Editing a nanobody against the toxin CcdB

The starting design is a nanobody modelled against the toxin CcdB from Enterobacterales, which it meets with all three CDR loops and part of its framework. All structures and binding effects described here are computed, not measured. Numbering runs sequentially along each chain.

Target sequence: MKQFAVYKNKSRNKQAYPYFIDVQADMLAHLNTRLVMPLTPKANSNSQVKALTPVITIEQADYIVLATMITTTDVKNLKAEDAVMDASHLRDPLVSAIDMMILGI

Starting nanobody: EVQLVESGGGVVQPGRSLRLSCAASGFTLSIYTMHWVRQAPGKGLEWIGNILPGFLTLYNPSLKSLVTISRDDSTNTLYLQMNSLRAEDTAIYYCARDTADPFAMDYWGKGTLVTVSS

The two are predicted to dock like this:
Amino acid sequence: MKQFAVYKNKSRNKQAYPYFIDVQADMLAHLNTRLVMPLTPKANSNSQVKALTPVITIEQADYIVLATMITTTDVKNLKAEDAVMDASHLRDPLVSAIDMMILGI
Amino acid sequence: EVQLVESGGGVVQPGRSLRLSCAASGFTLSIYTMHWVRQAPGKGLEWIGNILPGFLTLYNPSLKSLVTISRDDSTNTLYLQMNSLRAEDTAIYYCARDTADPFAMDYWGKGTLVTVSS
Repeated sequence: MKQFAVYKNKSRNKQAYPYFIDVQADMLAHLNTRLVMPLTPKANSNSQVKALTPVITIEQADYIVLATMITTTDVKNLKAEDAVMDASHLRDPLVSAIDMMILGI
Repeated sequence: EVQLVESGGGVVQPGRSLRLSCAASGFTLSIYTMHWVRQAPGKGLEWIGNILPGFLTLYNPSLKSLVTISRDDSTNTLYLQMNSLRAEDTAIYYCARDTADPFAMDYWGKGTLVTVSS
């Protein structure tokens, strides 16, 4: 369990959101919850505010991160066997999406 | 009590348009992500699309040019506009509310049947 780990979604809404990304700071790993954002295939999206939908490539397909759907989830929902990649290389666009939501920058 | 009631289904000729409604009660529709999902006879559930609180809409790419999702916050009602209907669009259409857990939808309507037939 670490910041920017991407997990496969096995829930009923997996057609809408095939993956989720953990965006919670590793300093907060003692909490029983994690902050997550859902991912949806880029093809699902009409043209929208790009700063709020950073792009992640998973297994040669593009997904957008739905930053405005940030929520908390129980750590039990983020199982190690469902982790598919480390997206820490996308820290800057993910942090920029959070800055846009909170600060309008 | 949270309730979702779909309406507007029925028998319609191929090539026509139809607008489905989903009346929400027990919660404020505009602060949740809402979905449309359908199930054709003998098939699994097919996600049509959703609408987020900020009016962002996402669509199943295979349906994207044929459907539009909208909502009216003053009447707490979700809509699905379907155009150029085909026989394969025959299905039970459901609206569903996203849960506090983004991995699952927690409330579903009973569905409304759309039959596309000559």

The binder's His35, Asn50 and Asp98 gather around target Tyr17. In CDR2, Leu52 rests on target Met69, and Leu58 on target Thr40, Asn44, Ser45 and Leu66. In CDR3, Pro102 lies against target Thr71, and Phe103 against target Phe20 and Asn77. Each candidate is made from, and compared with, the best design so far, called the template.

What does L56F/M105F do? It is predicted to be neutral, and the template stays. Position 56 in CDR2 meets target Gln48 with either side chain, while 105 in CDR3 still only grazes the target, so the rings appear to add little.

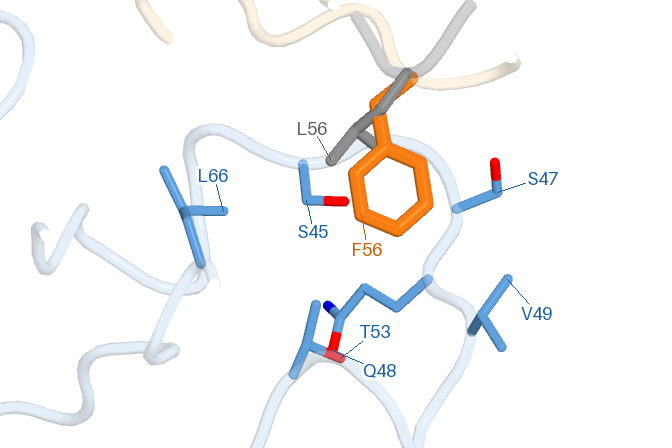
L56F near target Gln48, with the old side chain gray, the new one orange and target residues blue. These views use one predicted model apiece and draw its polar contacts as dashes; the text follows the consensus of the predictions, so the two can differ.

How does L58G fare? It underperforms in silico. No reliable pose emerges, but glycine removes the side chain lying against target Thr40, Asn44, Ser45 and Leu66, and may also loosen CDR2.

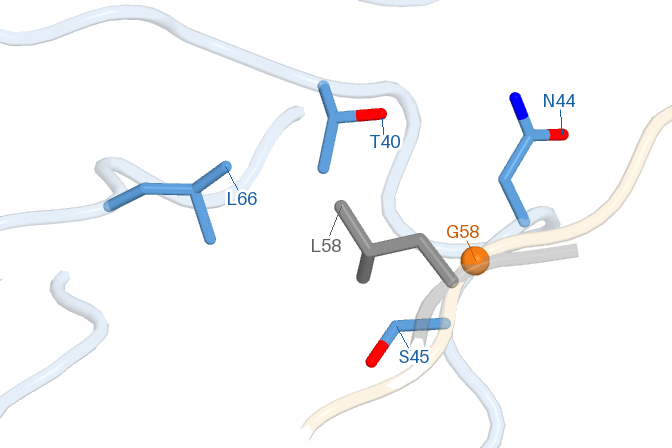
L58G with target Thr40, Asn44, Ser45 and Leu66.

What follows from M105V? The prediction is essentially unchanged, and the edit is not kept. Methionine only brushes target Arg12 and Asn13, and valine only Arg12. Binder Thr33 and Leu58 lose packing against target Met69 and Leu66, respectively, at no evident cost.

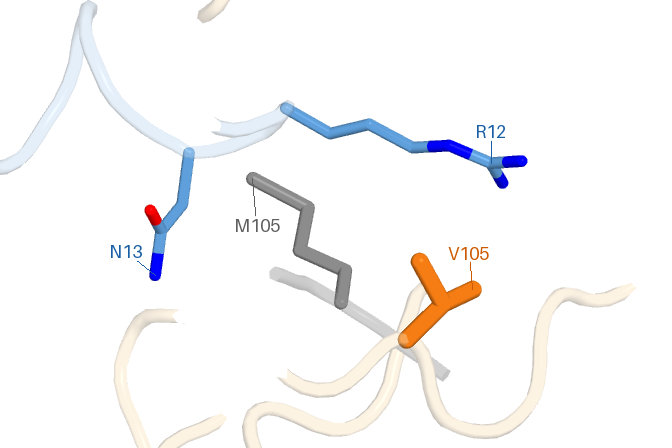
M105V with target Arg12 and Asn13.

What about L58A/F103D? The result is a predicted loss, with no dependable pose. Alanine shortens the side chain facing target Thr40, while aspartate puts a charge where a ring met target Phe20. Either could be responsible.

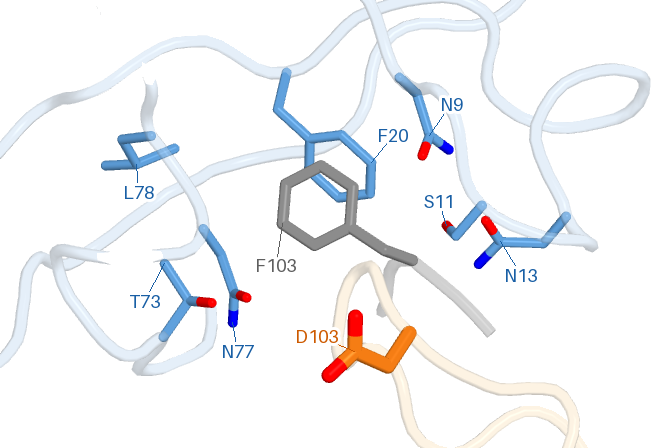
F103D among target Ser11, Asn13, Phe20 and Asn77.

How does H35W/L58R compare? It underperforms by a wide margin in silico and cannot be placed confidently. Tryptophan in CDR1 may crowd target Tyr17, which histidine touched, and arginine may be too long and polar for leucine's site.

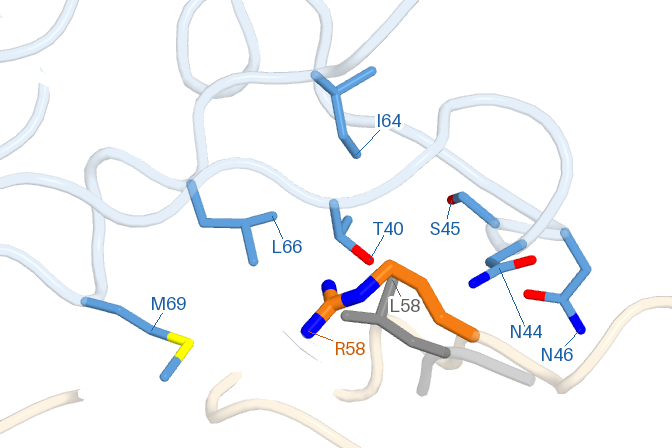
L58R near target Thr40, Asn44, Ser45 and Leu66.

What happens with L52I/T57Q, both in CDR2? This candidate brings a predicted gain and becomes the template. Ile52 keeps leucine's hydrophobic contact with target Met69, Gln57 only skims target Asn44, much as threonine did, and binder Leu58 loses its packing against target Leu66. These contacts do not explain the gain.

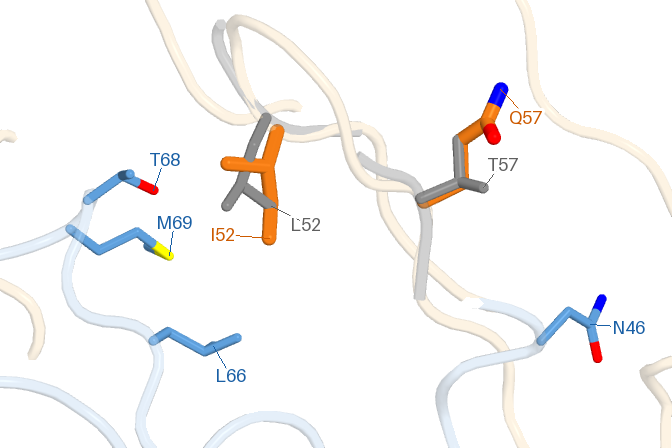
L52I/T57Q with target Asn46, Leu66, Thr68 and Met69.

Where does T33W/L56S lead? It is predicted to be deleterious. Trp33 in CDR1 presses against target Tyr17 and Met69, which threonine hardly reached, and binder Asp98 gains a hydrogen bond to target Asn13. Position 56 remains peripheral. The added contacts leave the loss unexplained.

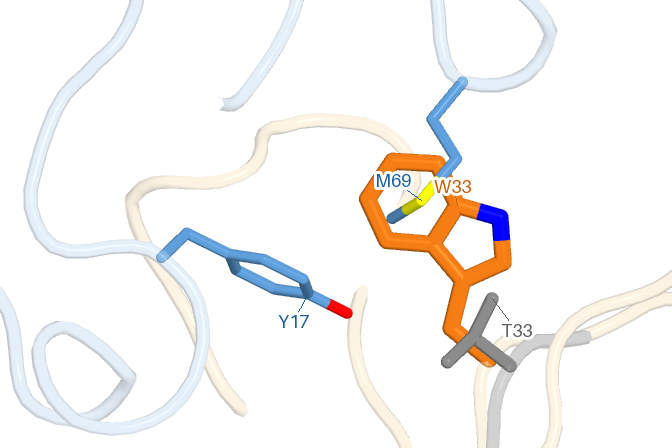
T33W beside target Tyr17 and Met69.

What is the effect of L58S/F103M? A large loss is predicted, and the pose is uncertain. Small, polar serine probably cannot replace leucine against target Thr40, Asn44 and Ser45, and methionine may fit less well than the ring beside target Phe20.

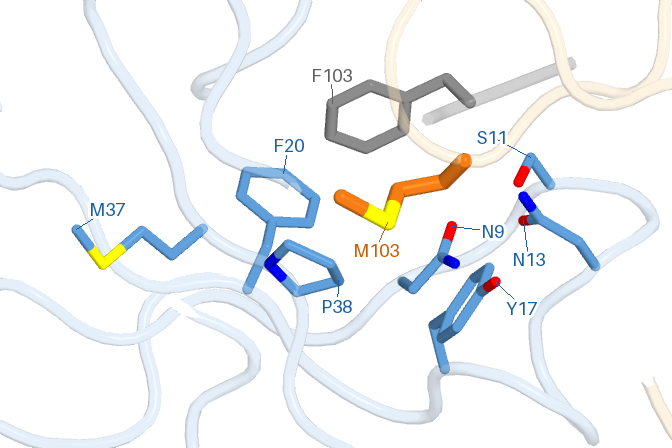
F103M among target Asn9, Ser11, Asn13 and Phe20.

How does I52W/F55M perform? It underperforms the template in silico. Trp52 reaches target Leu66 as well as Met69, but Met55 makes no lasting contact where Phe55 lay against target Leu52 and Thr68. Losing that CDR2 ring may be the cost, although neither edit is tested alone.

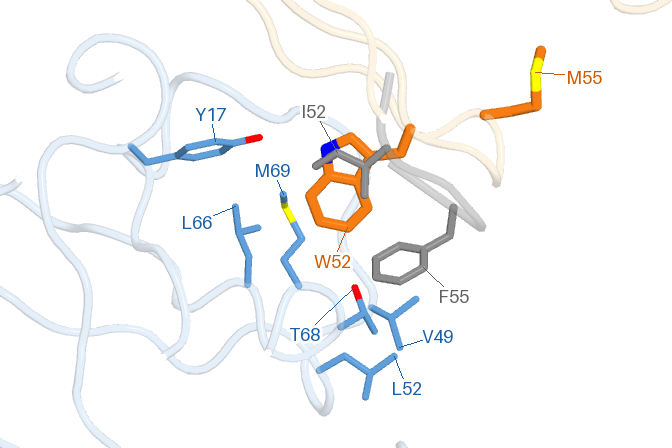
I52W/F55M with target Leu52, Leu66, Thr68 and Met69.

What does L58Y bring? It gives a predicted loss. Tyrosine keeps leucine's partners and adds target Leu66, while binder Pro102 gains target Val36 and binder Phe55 loses target Thr68. The bulkier ring may disturb neighbouring packing, which, alongside L58G, suggests a site suited to leucine's size.

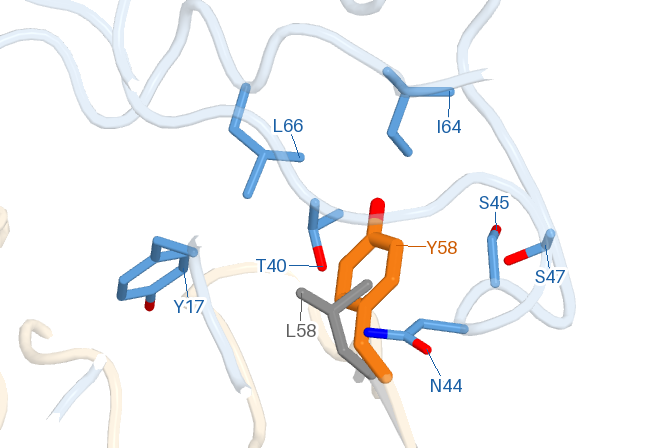
L58Y with target Thr40, Asn44, Ser45 and Leu66.

What comes of D98E/F103R in CDR3? The pair yields a large predicted gain and is carried forward. The longer Glu98 keeps the hydrogen bond to target Tyr17 and now also leans on it. Arg103 retains phenylalanine's contacts with target Ser11, Phe20 and Asn77 and forms a hydrogen bond to target Thr73. Its hydrocarbon stem and polar tip plausibly suit this mixed surface, though both edits may contribute. Binder Phe55, Pro61 and Pro102 also gain packing.

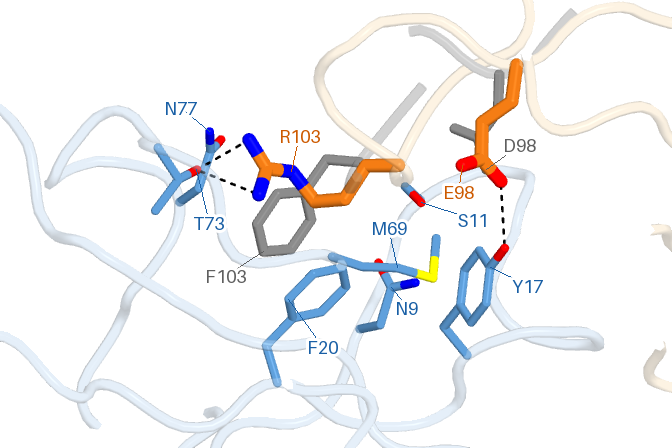
D98E/F103R with target Ser11, Tyr17, Phe20, Thr73 and Asn77.

How does R103N fare? The edit is predicted to be deleterious. Asn103 touches only target Ser11, without arginine's hydrogen bonds, and binder Pro102 loses target Tyr17, Phe20 and Met69. Polarity without reach seems insufficient.

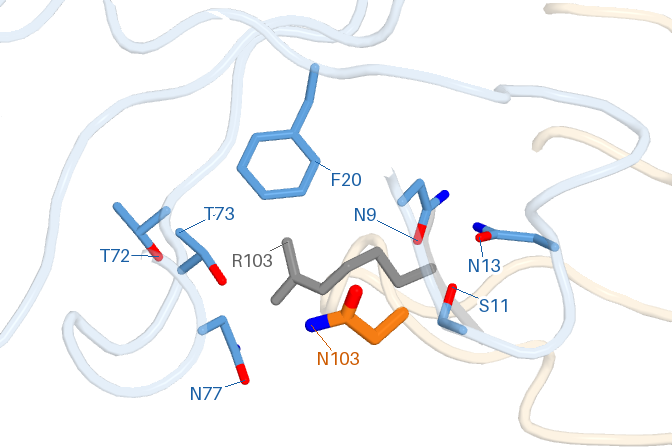
R103N near target Ser11, Phe20, Thr73 and Asn77.

And R103F/M105L? This candidate underperforms in silico. Phe103 settles against target Phe20, Val36 and Pro38 but lacks the hydrogen bonds to target Ser11 and Thr73, and binder Pro61 and Pro102 lose packing. Leu105 meets target Asn13 as methionine did, making position 103 the likelier cause.

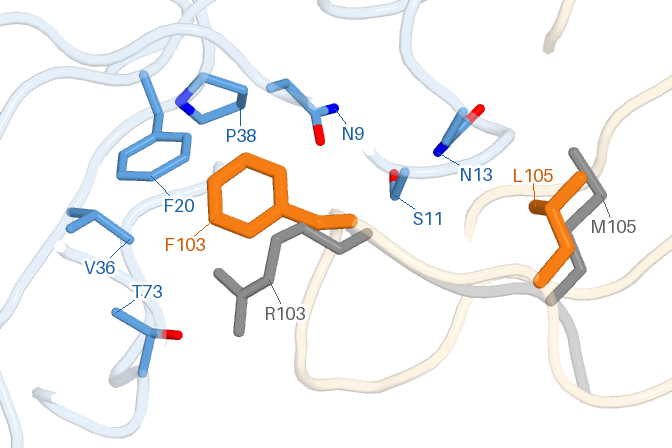
R103F/M105L with target Asn13, Phe20, Val36 and Pro38.

What does R103L do? A loss is predicted. Leucine contacts target Asn9, Phe20 and Thr73 without arginine's hydrogen bonds. Binder Asp101 picks up a bond to target Thr73, but binder Pro102 and Met105 lose packing. Hydrophobic contact alone apparently cannot replace arginine.

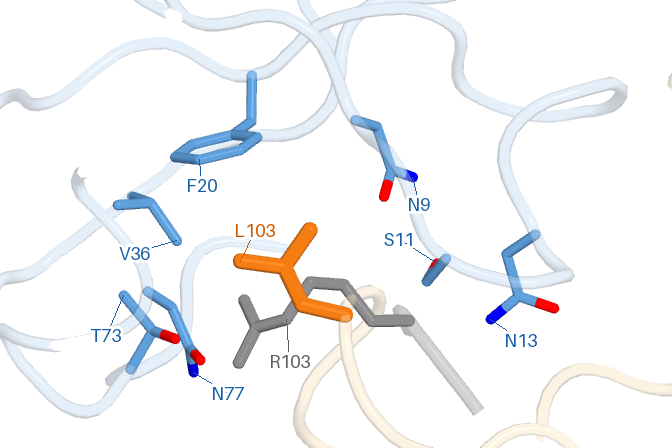
R103L among target Asn9, Ser11, Phe20 and Thr73.

How does I52P/L58F compare? It is predicted to be strongly deleterious, and no trustworthy pose results. Proline may distort CDR2 where isoleucine met target Met69, while phenylalanine may crowd leucine's site beside target Thr40.

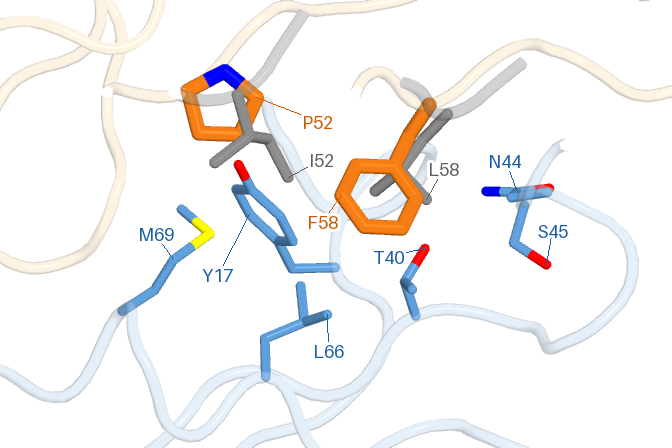
I52P/L58F with target Thr40, Asn44, Ser45 and Met69.

What happens with P102H? It outperforms the template in silico and is kept. His102 preserves proline's backbone hydrogen bond to target Asn13 and its contacts with target Tyr17, Phe20, Met69 and Thr71. It also reaches target Pro38 and hydrogen-bonds to the backbone of target Met69, while binder Arg103 gains a backbone bond to target Arg12. A ring that both packs and bonds seems to outweigh contacts lost by binder His35, Phe55 and Pro61.

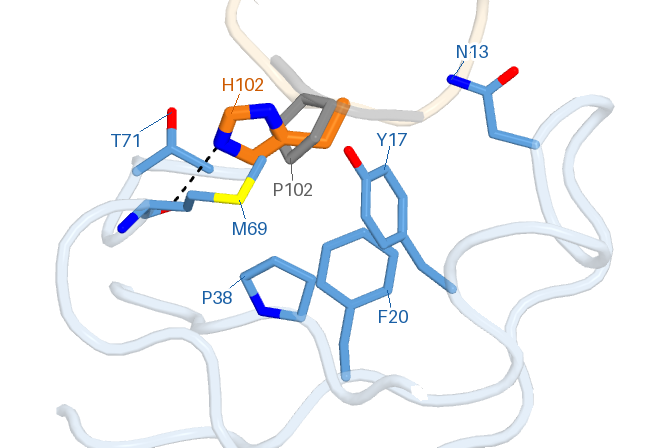
P102H with target Asn13, Tyr17, Phe20, Pro38, Met69 and Thr71.

The best design overall carries L52I/T57Q/D98E/P102H/F103R and far outperforms the start in silico, with a confidently modelled interface.

Final nanobody: EVQLVESGGGVVQPGRSLRLSCAASGFTLSIYTMHWVRQAPGKGLEWIGNIIPGFLQLYNPSLKSLVTISRDDSTNTLYLQMNSLRAEDTAIYYCARETADHRAMDYWGKGTLVTVSS

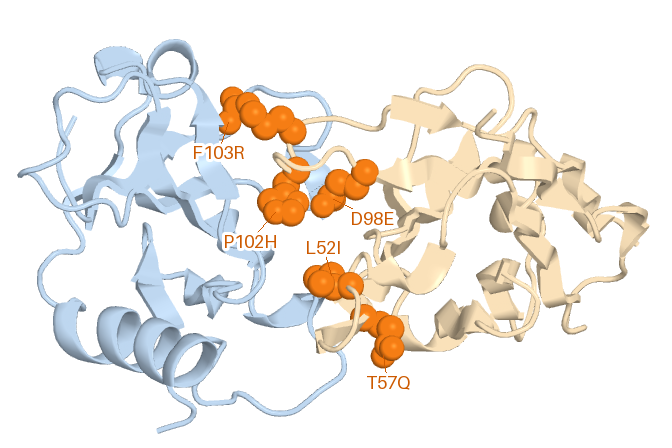
The final complex, with the target pale blue, the binder pale orange and side chains that differ from the start as orange spheres.

Against CcdB, the predictions favor a CDR3 that combines packing with hydrogen bonding. Histidine suits position 102, among target Tyr17, Phe20, Pro38 and Met69. Arginine at 103, beside target Ser11 and Asn77, does better than asparagine or leucine. Glutamate at 98 engages target Tyr17, though its separate benefit is untested.

In CDR2, the predictions favor hydrophobic side chains of fitting size: leucine at 58 against target Thr40, Asn44 and Ser45 and, on evidence from paired edits only, isoleucine at 52 on target Met69 and phenylalanine at 55 by target Leu52 and Thr68. Unedited binder residues support this arrangement, with Leu45 and Trp47 holding target Gln15, Asn50 bonding to target Tyr17, and Tyr59 and Lys64 lining target Ala43 to Asn46. Binder positions 56 and 105 appear more tolerant. The predictions argue against shrinking or enlarging Leu58, replacing Arg103, or assuming that a bulkier residue with more contacts makes a better design.